Interviewer: The starting design is a 63-residue minibinder: DFFPFFDDDGGSELFLSLSPRRRRRFRRLFRRYVRLAERRNGNPGDEEIEQAAYAAYFAVIED

Its target is a DUF2141 domain-containing protein from Haliscomenobacter: MNFLLIFLFPLFQTEQSGLLQVKVTNVQEHKGSIRMAVYNHEKSFPSESHSFRGGVLSLAPGIAHTLSCHNLPFGQYAIAVYQDLNNNGKMDKNGLGIPTEPYAFSNNVRVKWRSPRFGEAAFVFGQARQELVLSLKRWSEY

Structure prediction before any mutation:
Amino acid sequence: MNFLLIFLFPLFQTEQSGLLQVKVTNVQEHKGSIRMAVYNHEKSFPSESHSFRGGVLSLAPGIAHTLSCHNLPFGQYAIAVYQDLNNNGKMDKNGLGIPTEPYAFSNNVRVKWRSPRFGEAAFVFGQARQELVLSLKRWSEY
Amino acid sequence: DFFPFFDDDGGSELFLSLSPRRRRRFRRLFRRYVRLAERRNGNPGDEEIEQAAYAAYFAVIED
């Protein structure tokens, strides 16, 4: 009679991952691509080369401006997005490193004279399906 | 304490060559020059911002 063992199997099965959808607004005239980086700790944020996951959405007429991150483990994250206007695969910057393409961070953090902190952009992902809305701005608009 | 544009991208090499003291001076001057441009022209474009950044850079390396 192993009633207790049968009962314990169902209790330990939980969802630990889900679908994150990132809707991007204020997108410029279907030019280029939207690039997304997902960060899971402060040390990597917001480096383009050290993200936990990435995503790219090529823009065209009729394409919804939503990027999907499938099977994302539940946890705390920050997100950066930008519009790669010329499809060169990177955030374009001038000779002193100032962005020349529109971008946004999760929580729509508004910082201009410093890097955003992970804690400001951080959100908890803990549902089977969750949506964020990020609005692109040029550096001059922050 | 970074601007988003001071990562390991090649476009920030000039700023990264500055000492910490010169970086603080650069940020102060650059902010001042951008605010002056905003008062004259409203929302400055990418070229005006780049000109302000180089003006601040050259001001800090001359001393």
């Amino acid at each position: 009679m192993n009633f207790l063992l049968i009962f314990l199997f169902p209790l330990f099965q939980t969802e630990q991952s889900g679908l994150l959808q990132v809707k991007v607004t204020n997108v410029q005239e279907h030019k280029g691509s939207i690039r997304m980086a997902v960060y899971n700790h402060e040390k990597s944020f917001p480096s383009e080369s050290h993200s936990f996951r990435g995503g790219v959405l090529s823009l065209a007429p009729g394409i919804a401006h939503t990027l999907s991150c499938h099977n994302l483990p539940f946890g705390q994250y920050a997100i950066a997005v930008y519009q790669d206007l010329n499809n060169n695969g990177k955030m374009d910057k001038n000779g002193l490193g100032i962005p020349t393409e529109p971008y946004a961070f999760s929580n729509n953090v508004r910082v201009k004279w410093r890097s955003p902190r992970f804690g400001e952009a951080a959100f908890v992902f803990g549902q089977a399906r969750q949506e964020l809305v990020l609005s692109l701005k040029r550096w001059s608009e922050y | 304490d970074f601007f988003p544009f001071f990562d390991d991208d090649g476009g920030s090499e000039l700023f990264l060559s500055l000492s910490p003291r010169r970086r603080r001076r650069f940020r102060r001057l650059f902010r001042r020059y951008v605010r002056l441009a905003e008062r004259r022209n409203g929302n400055p474009g990418d070229e005006e911002i780049e000109q302000a950044a180089y003006a601040a850079y050259f001001a800090v390396i001359e001393d």

How do they sit together?

Designer: All structures and binding outcomes here are computed predictions, not measurements. The binder's three helices gather around exposed hydrophobic side chains. Binder L14, F26, A53, Y54 and Y57 surround target L96, while binder F30, V34 and I49 cover target I98, W113 and W139. Salt bridges join binder E38 to target K112 and binder D46 to target R138.

Interviewer: The first candidate is D7E+N43Q+D46E. Binder D7 has no steady contact, N43 hydrogen-bonds to target S140, and D46 meets target T100 as well as R138. What happens?

Designer: Predicted binding is reduced, with no reliable placement of the binder. Each replacement adds a methylene while keeping the chemistry, so the polar contacts may depend on reach.

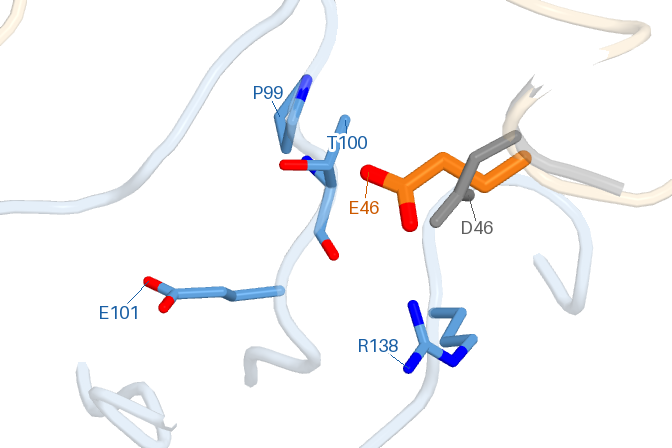
D46E laid onto the earlier pose near target T100 and R138, with the old side chain gray, the new one orange and target residues blue. In every panel, a dashed line is a polar contact in that particular model; the text counts only contacts that most of the models share.

Interviewer: What about F15Y? Binder F15 only grazes target L96.

Designer: Predicted binding is improved, making this the incumbent. Y15 rests against target L96 and forms a backbone-to-backbone hydrogen bond with target G95. The pose shifts, adding a backbone bond between binder F2 and target R114 but losing the bridge to target K112. Neither new bond uses the hydroxyl, so its benefit is probably indirect.

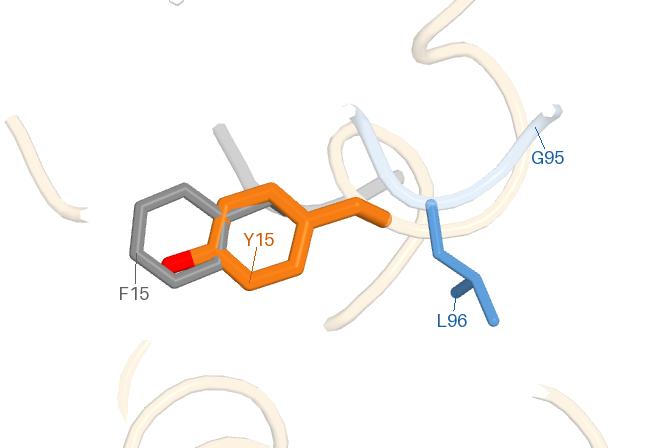
F15Y beside target G95 and L96.

Interviewer: Next is P4D+L14M+F26W. Binder P4 now lies against target Y103, F105, R114 and W139, and binder L14 and F26 both touch target L96.

Designer: Predicted binding is essentially unchanged, so the incumbent stays. M14 and W26 preserve their predecessors' contacts, while D4 only brushes target P46 and S115. The area around target L96 seems to accept other hydrophobic shapes, though gains and losses could be cancelling.

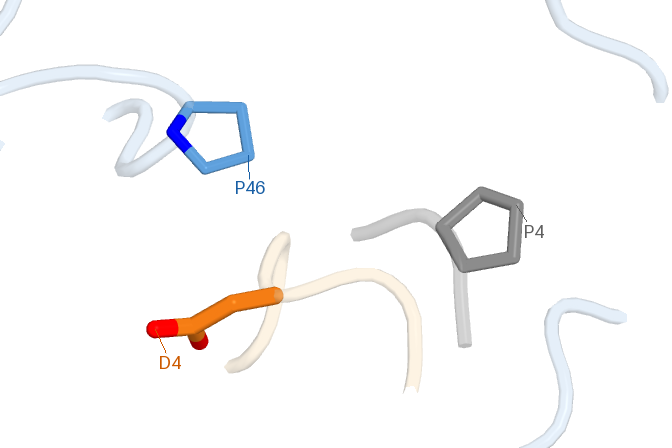
P4D near target P46, with the old binder laid onto the new pose.

Interviewer: And F5P+R35E+N43I? Binder F5 occupies a patch formed by target A80, M91, Y103 and F105. Binder R35 and N43 currently lack steady contacts.

Designer: Predicted binding is improved, and all three replacements carry forward. The pose shifts again: I43 lies against target S140 and E141, and binder E38 regains target K112. P5 and E35 have no stable partners. The new seating may outweigh the lost aromatic contacts, but no single replacement can be credited.

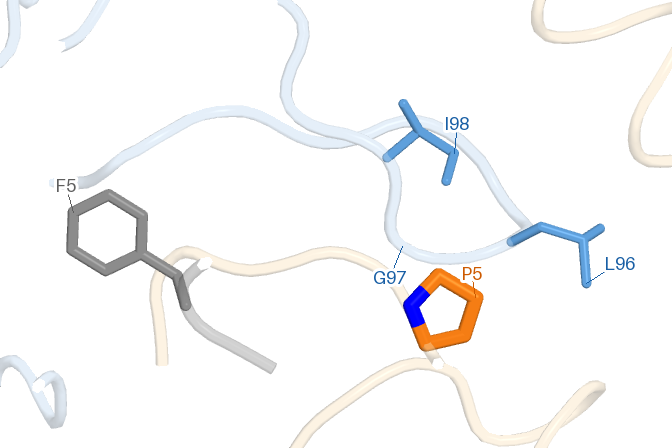
F5P near target L96, G97 and I98, with the old binder laid onto the new pose.

Interviewer: How does F3H+P4V+R31F fare? Binder F3 and P4 skim the target around G97, and binder R31 leans on target W113.

Designer: Predicted binding is greatly reduced, and no dependable pose emerges. Arginine can lie favorably over a tryptophan ring, so losing it may matter, although the loop replacements could equally be responsible.

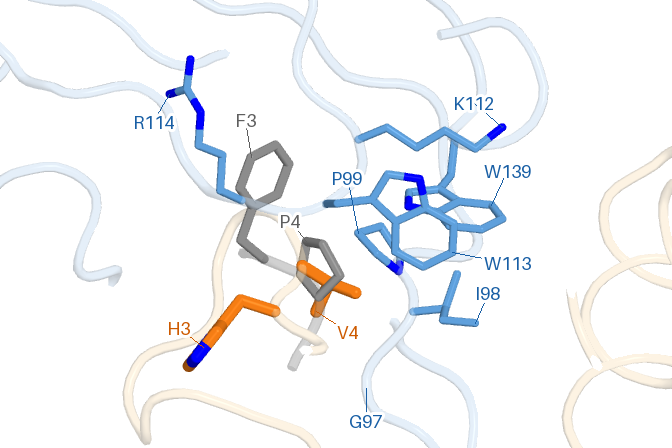
P4V and F3H near target G97, I98, R114 and W139.

Interviewer: Consider F2Y+F3I+F26K. Binder F2 has no lasting contact, F3 makes only light ones, and F26 touches target L96.

Designer: This sharply reduces predicted binding and leaves the placement uncertain. A plausible cause is the lysine, which brings a charge into the hydrophobic group around target L96.

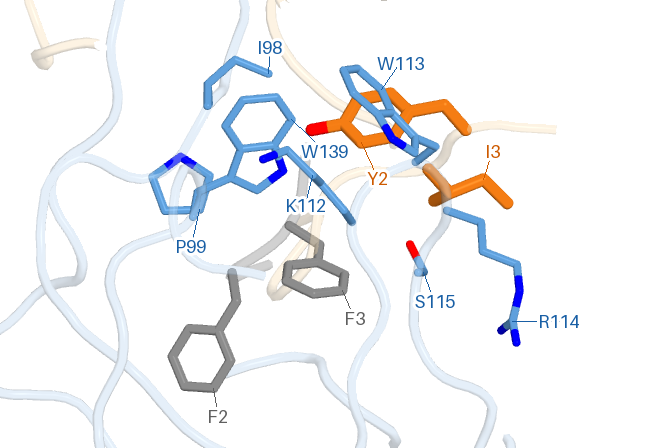
F2Y and F3I laid onto the earlier pose near target W113, R114 and S115.

Interviewer: What does F6Y do? Binder F6 has no steady partner in the incumbent.

Designer: Predicted binding is reduced. Y6 just reaches target K93, binder Y15 settles against target L96, and binder D46 loses target T100. These small changes don't explain the result.

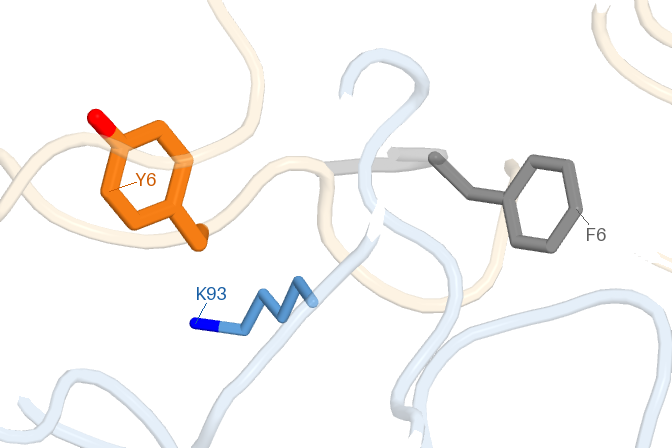
F6Y near target K93, with the old binder laid onto the new pose.

Interviewer: Then comes D1T+Y15W+F26L. Binder D1 makes no regular contact, while Y15 grazes target L96 and binder F26 sits against it.

Designer: Predicted binding is strongly reduced. T1 gains a backbone hydrogen bond to target K93, and W15 and L26 keep similar contacts, but binder Y54 loses target L96. The enclosure of that leucine may loosen, though the contacts hardly account for so large a drop.

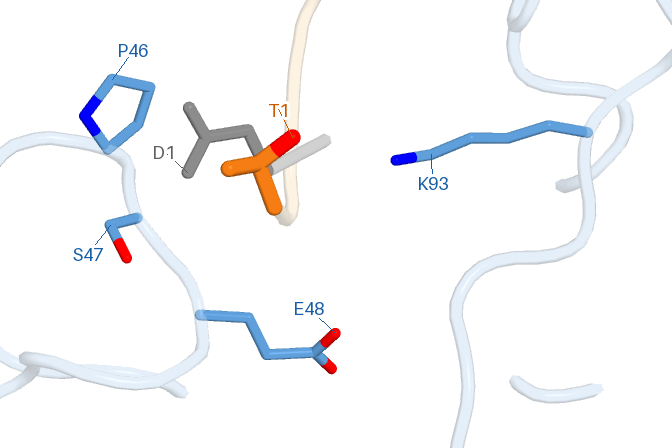
D1T near target P46, S47, E48 and K93.

Interviewer: What about D7H+R31W+Y57M? Binder D7 is unengaged, R31 contacts target W113, and binder Y57 contacts target L96.

Designer: Predicted binding is greatly reduced, without a trustworthy pose. Two helical contacts change together, and either could matter. Both candidates with an aromatic at binder position 31 fare badly, which suggests a preference for arginine without isolating it.

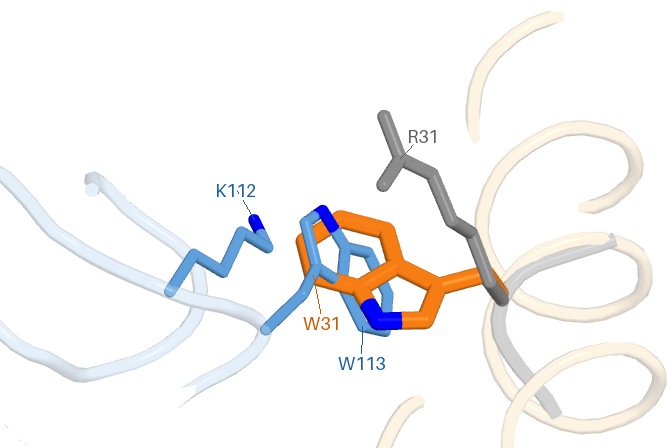
R31W laid onto the earlier pose beside target K112 and W113.

Interviewer: The next candidate is F2K+P4L+I49V. Binder F2 lacks a steady contact, and P4 skims target G97, I98, P99 and W139. Binder I49 meets target I98, W139 and S140.

Designer: Predicted binding is improved, and this becomes the incumbent. L4 nestles against target G97, I98 and W139, and its backbone hydrogen-bonds to target S115, which K2 also touches. V49 retains target I98 and W139. Binder F3 gains a backbone bond with target R114, and binder P5 reaches target W139. Leucine offers a longer hydrophobic side chain and a freer backbone than proline, which may help seat the whole loop, though its contribution isn't isolated.

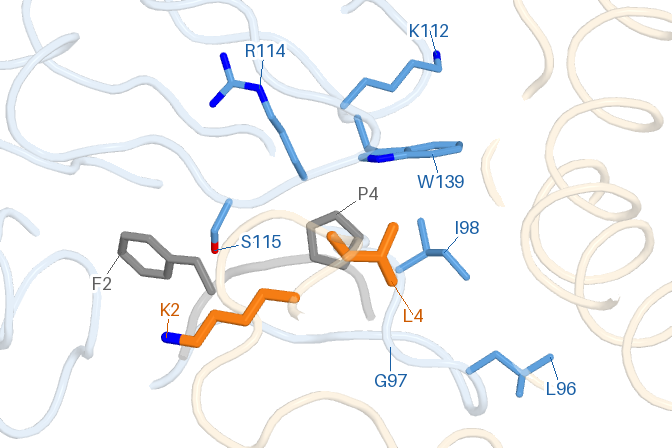
P4L and F2K near target G97, I98, S115 and W139.

Interviewer: From there, what does K2F+L4T+F26Y do? Binder K2 and L4 hold the contacts just described, and F26 still touches target L96.

Designer: It reduces predicted binding severely. The pose shifts, with F2 moving onto target I98 and W113 and T4 only brushing target P46 and S115. Y26 keeps target L96, but the backbone bond to target R114 disappears. Small, polar threonine may be unable to anchor the loop as leucine does.

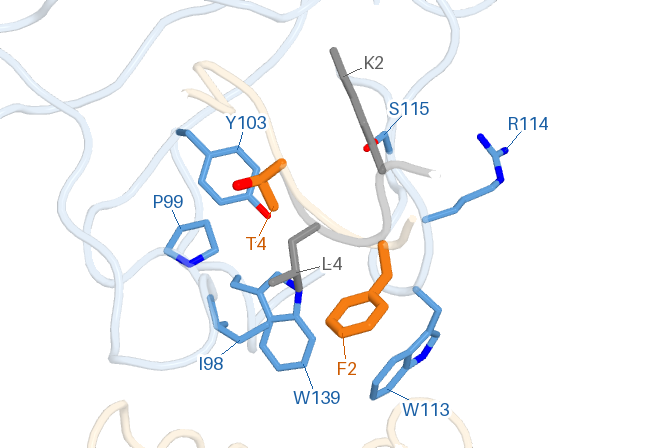
L4T and K2F near target I98, W113 and S115, with the old binder laid onto the new pose.

Interviewer: And D7K alone? Binder D7 has only a glancing contact with target S115.

Designer: Predicted binding is reduced. K7 hydrogen-bonds to the backbone of target K43 and F45, but binder F6 loses its bond to target K93, and binder S12 loses target G95 and L96. The lysine appears to draw the loop toward new partners at the expense of more useful ones.

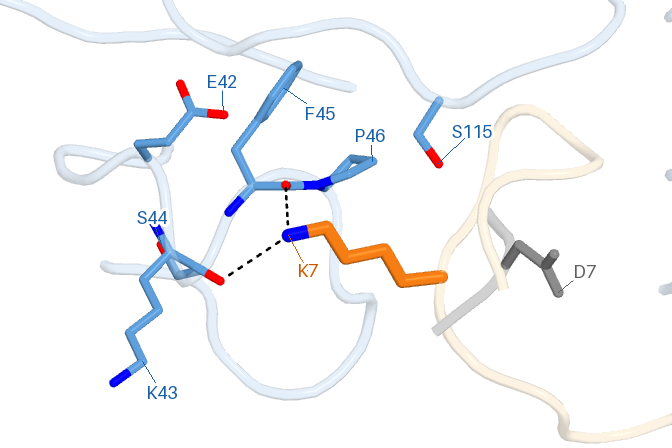
D7K beside target K43, F45 and P46.

Interviewer: Take P5S+D8I+S12L. Binder P5 contacts target Y103, V111, K112 and W139, and binder D8 touches target S47. Binder S12 hydrogen-bonds to the backbone of target G95.

Designer: Predicted binding is much reduced, and the binder finds no convincing position. Serine gives up proline's rigidity, and a leucine side chain cannot hydrogen-bond, so the loop probably loses several supports together.

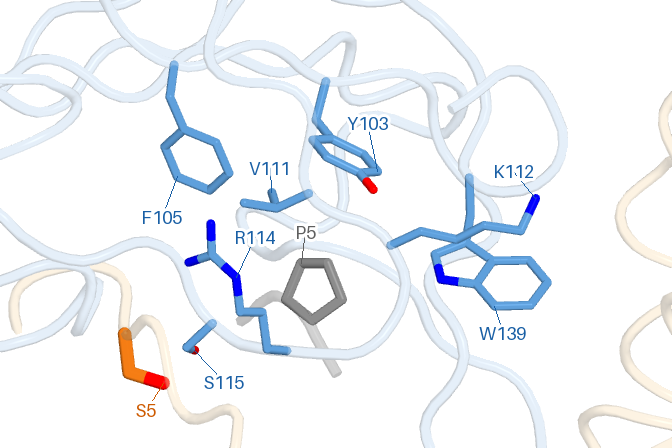
P5S laid onto the earlier pose near target Y103, V111, K112 and W139.

Interviewer: How about L4V+D8N+E38H? Binder L4 lies against target G97, I98 and W139, while binder D8 touches target S47 and binder E38 pairs with target K112.

Designer: Here predicted binding is reduced. V4 keeps target I98, W139 and the bond to S115, but N8 and H38 have no steady partners. Binder D9 also approaches the like-charged target E48. Since valine preserves much of leucine's role, poorer electrostatics is a reasonable suspect.

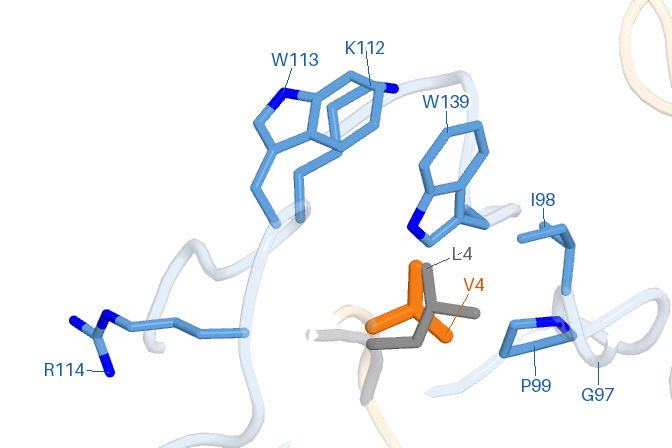
L4V near target I98, P99 and W139.

Interviewer: What happens with L4D+V49A+E50Q? Binder L4 and V49 share target I98 and W139, and binder E50 rests against target N94.

Designer: Predicted binding is greatly reduced, with the pose unresolved. Aspartate puts a charge by that hydrophobic surface while alanine withdraws coverage, and both probably hurt.

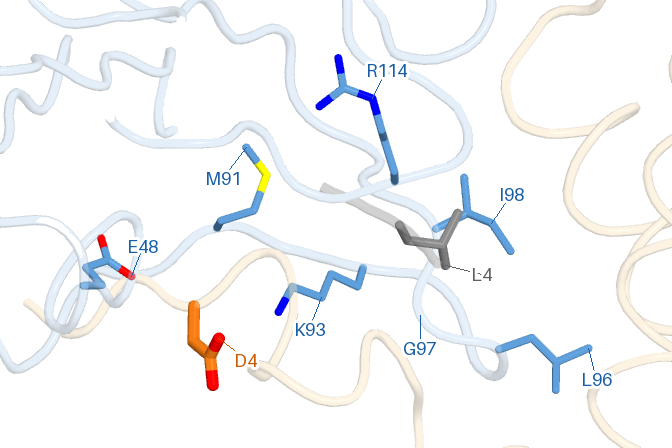
L4D laid onto the earlier pose near target L96, G97 and I98.

Interviewer: And F6L+F30E+I43A? Binder F6 now occupies the patch of target A80, M91, Y103 and F105. Binder F30 covers target I98, W113 and W139, and binder I43 meets target S140 and E141.

Designer: Predicted binding is heavily reduced, and no reliable arrangement appears. Two hydrophobic side chains shrink and another becomes charged. Burying glutamate is likely costly, but the effects can't be separated.

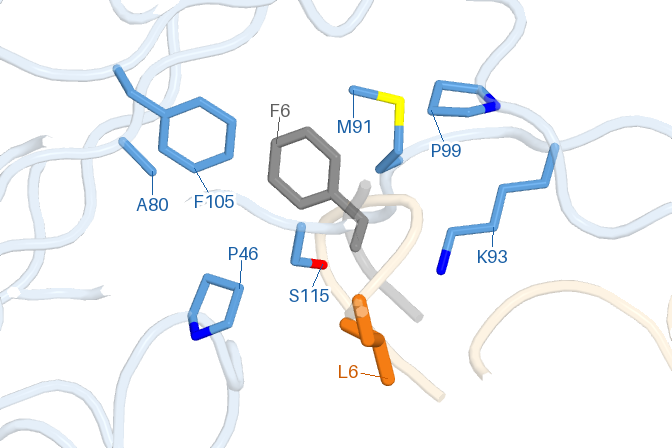
F6L near target A80, M91, K93 and F105.

Interviewer: What about E38H by itself, replacing the salt-bridge partner of target K112?

Designer: Predicted binding is greatly reduced. H38 makes no lasting contact, and a shorter, mostly neutral histidine presumably cannot stand in for the carboxylate. The drop is larger than with L4V+D8N+E38H, for reasons the contacts don't settle.

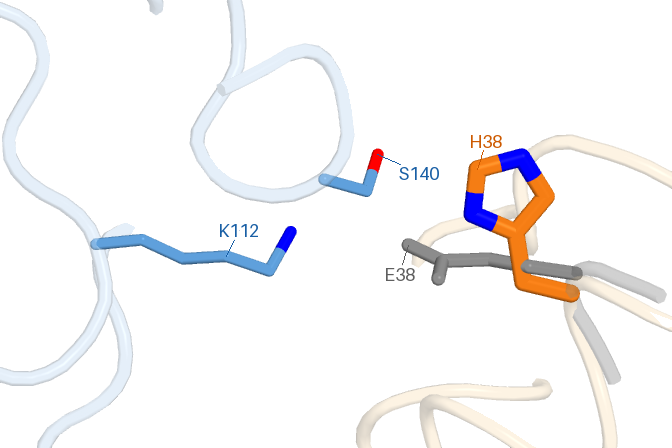
E38H near target K112 and S140.

Interviewer: Which design is best overall?

Designer: The incumbent, carrying F2K+P4L+F5P+F15Y+R35E+N43I+I49V. Its predicted binding is greatly improved over the start, and its interface is modelled with confidence. Its sequence is: DKFLPFDDDGGSELYLSLSPRRRRRFRRLFRRYVELAERRNGIPGDEEVEQAAYAAYFAVIED

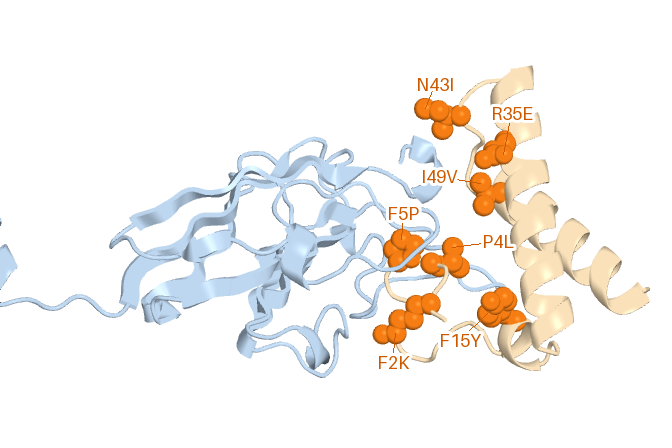
The final complex, with the target pale blue, the binder pale orange and side chains that differ from the start as orange spheres.

Interviewer: So what does this target want from a binder?

Designer: The predictions favor hydrophobic coverage of three areas. Target L96 is enclosed by binder L14, F26, A53, Y54 and Y57. The surface of target I98, W113 and W139 takes an aromatic at binder position 30 and aliphatic side chains at 4, 34 and 49. The patch around target M91, Y103 and F105 takes phenylalanine at binder position 6, with proline beside it at 5.

At the rim, they favor binder E38 opposite target K112, binder R31 against target W113, and binder I43 by target S140. Of these, only the glutamate is supported by a single replacement. They also favor an N-terminal loop that hydrogen-bonds to target K93, G95, R114 and S115, largely through backbone atoms.

They disfavor candidates that put charges at binder positions 26 or 30, put polar residues at 4 once the loop is seated, or trade that loop's established hydrogen bonds for new contacts elsewhere.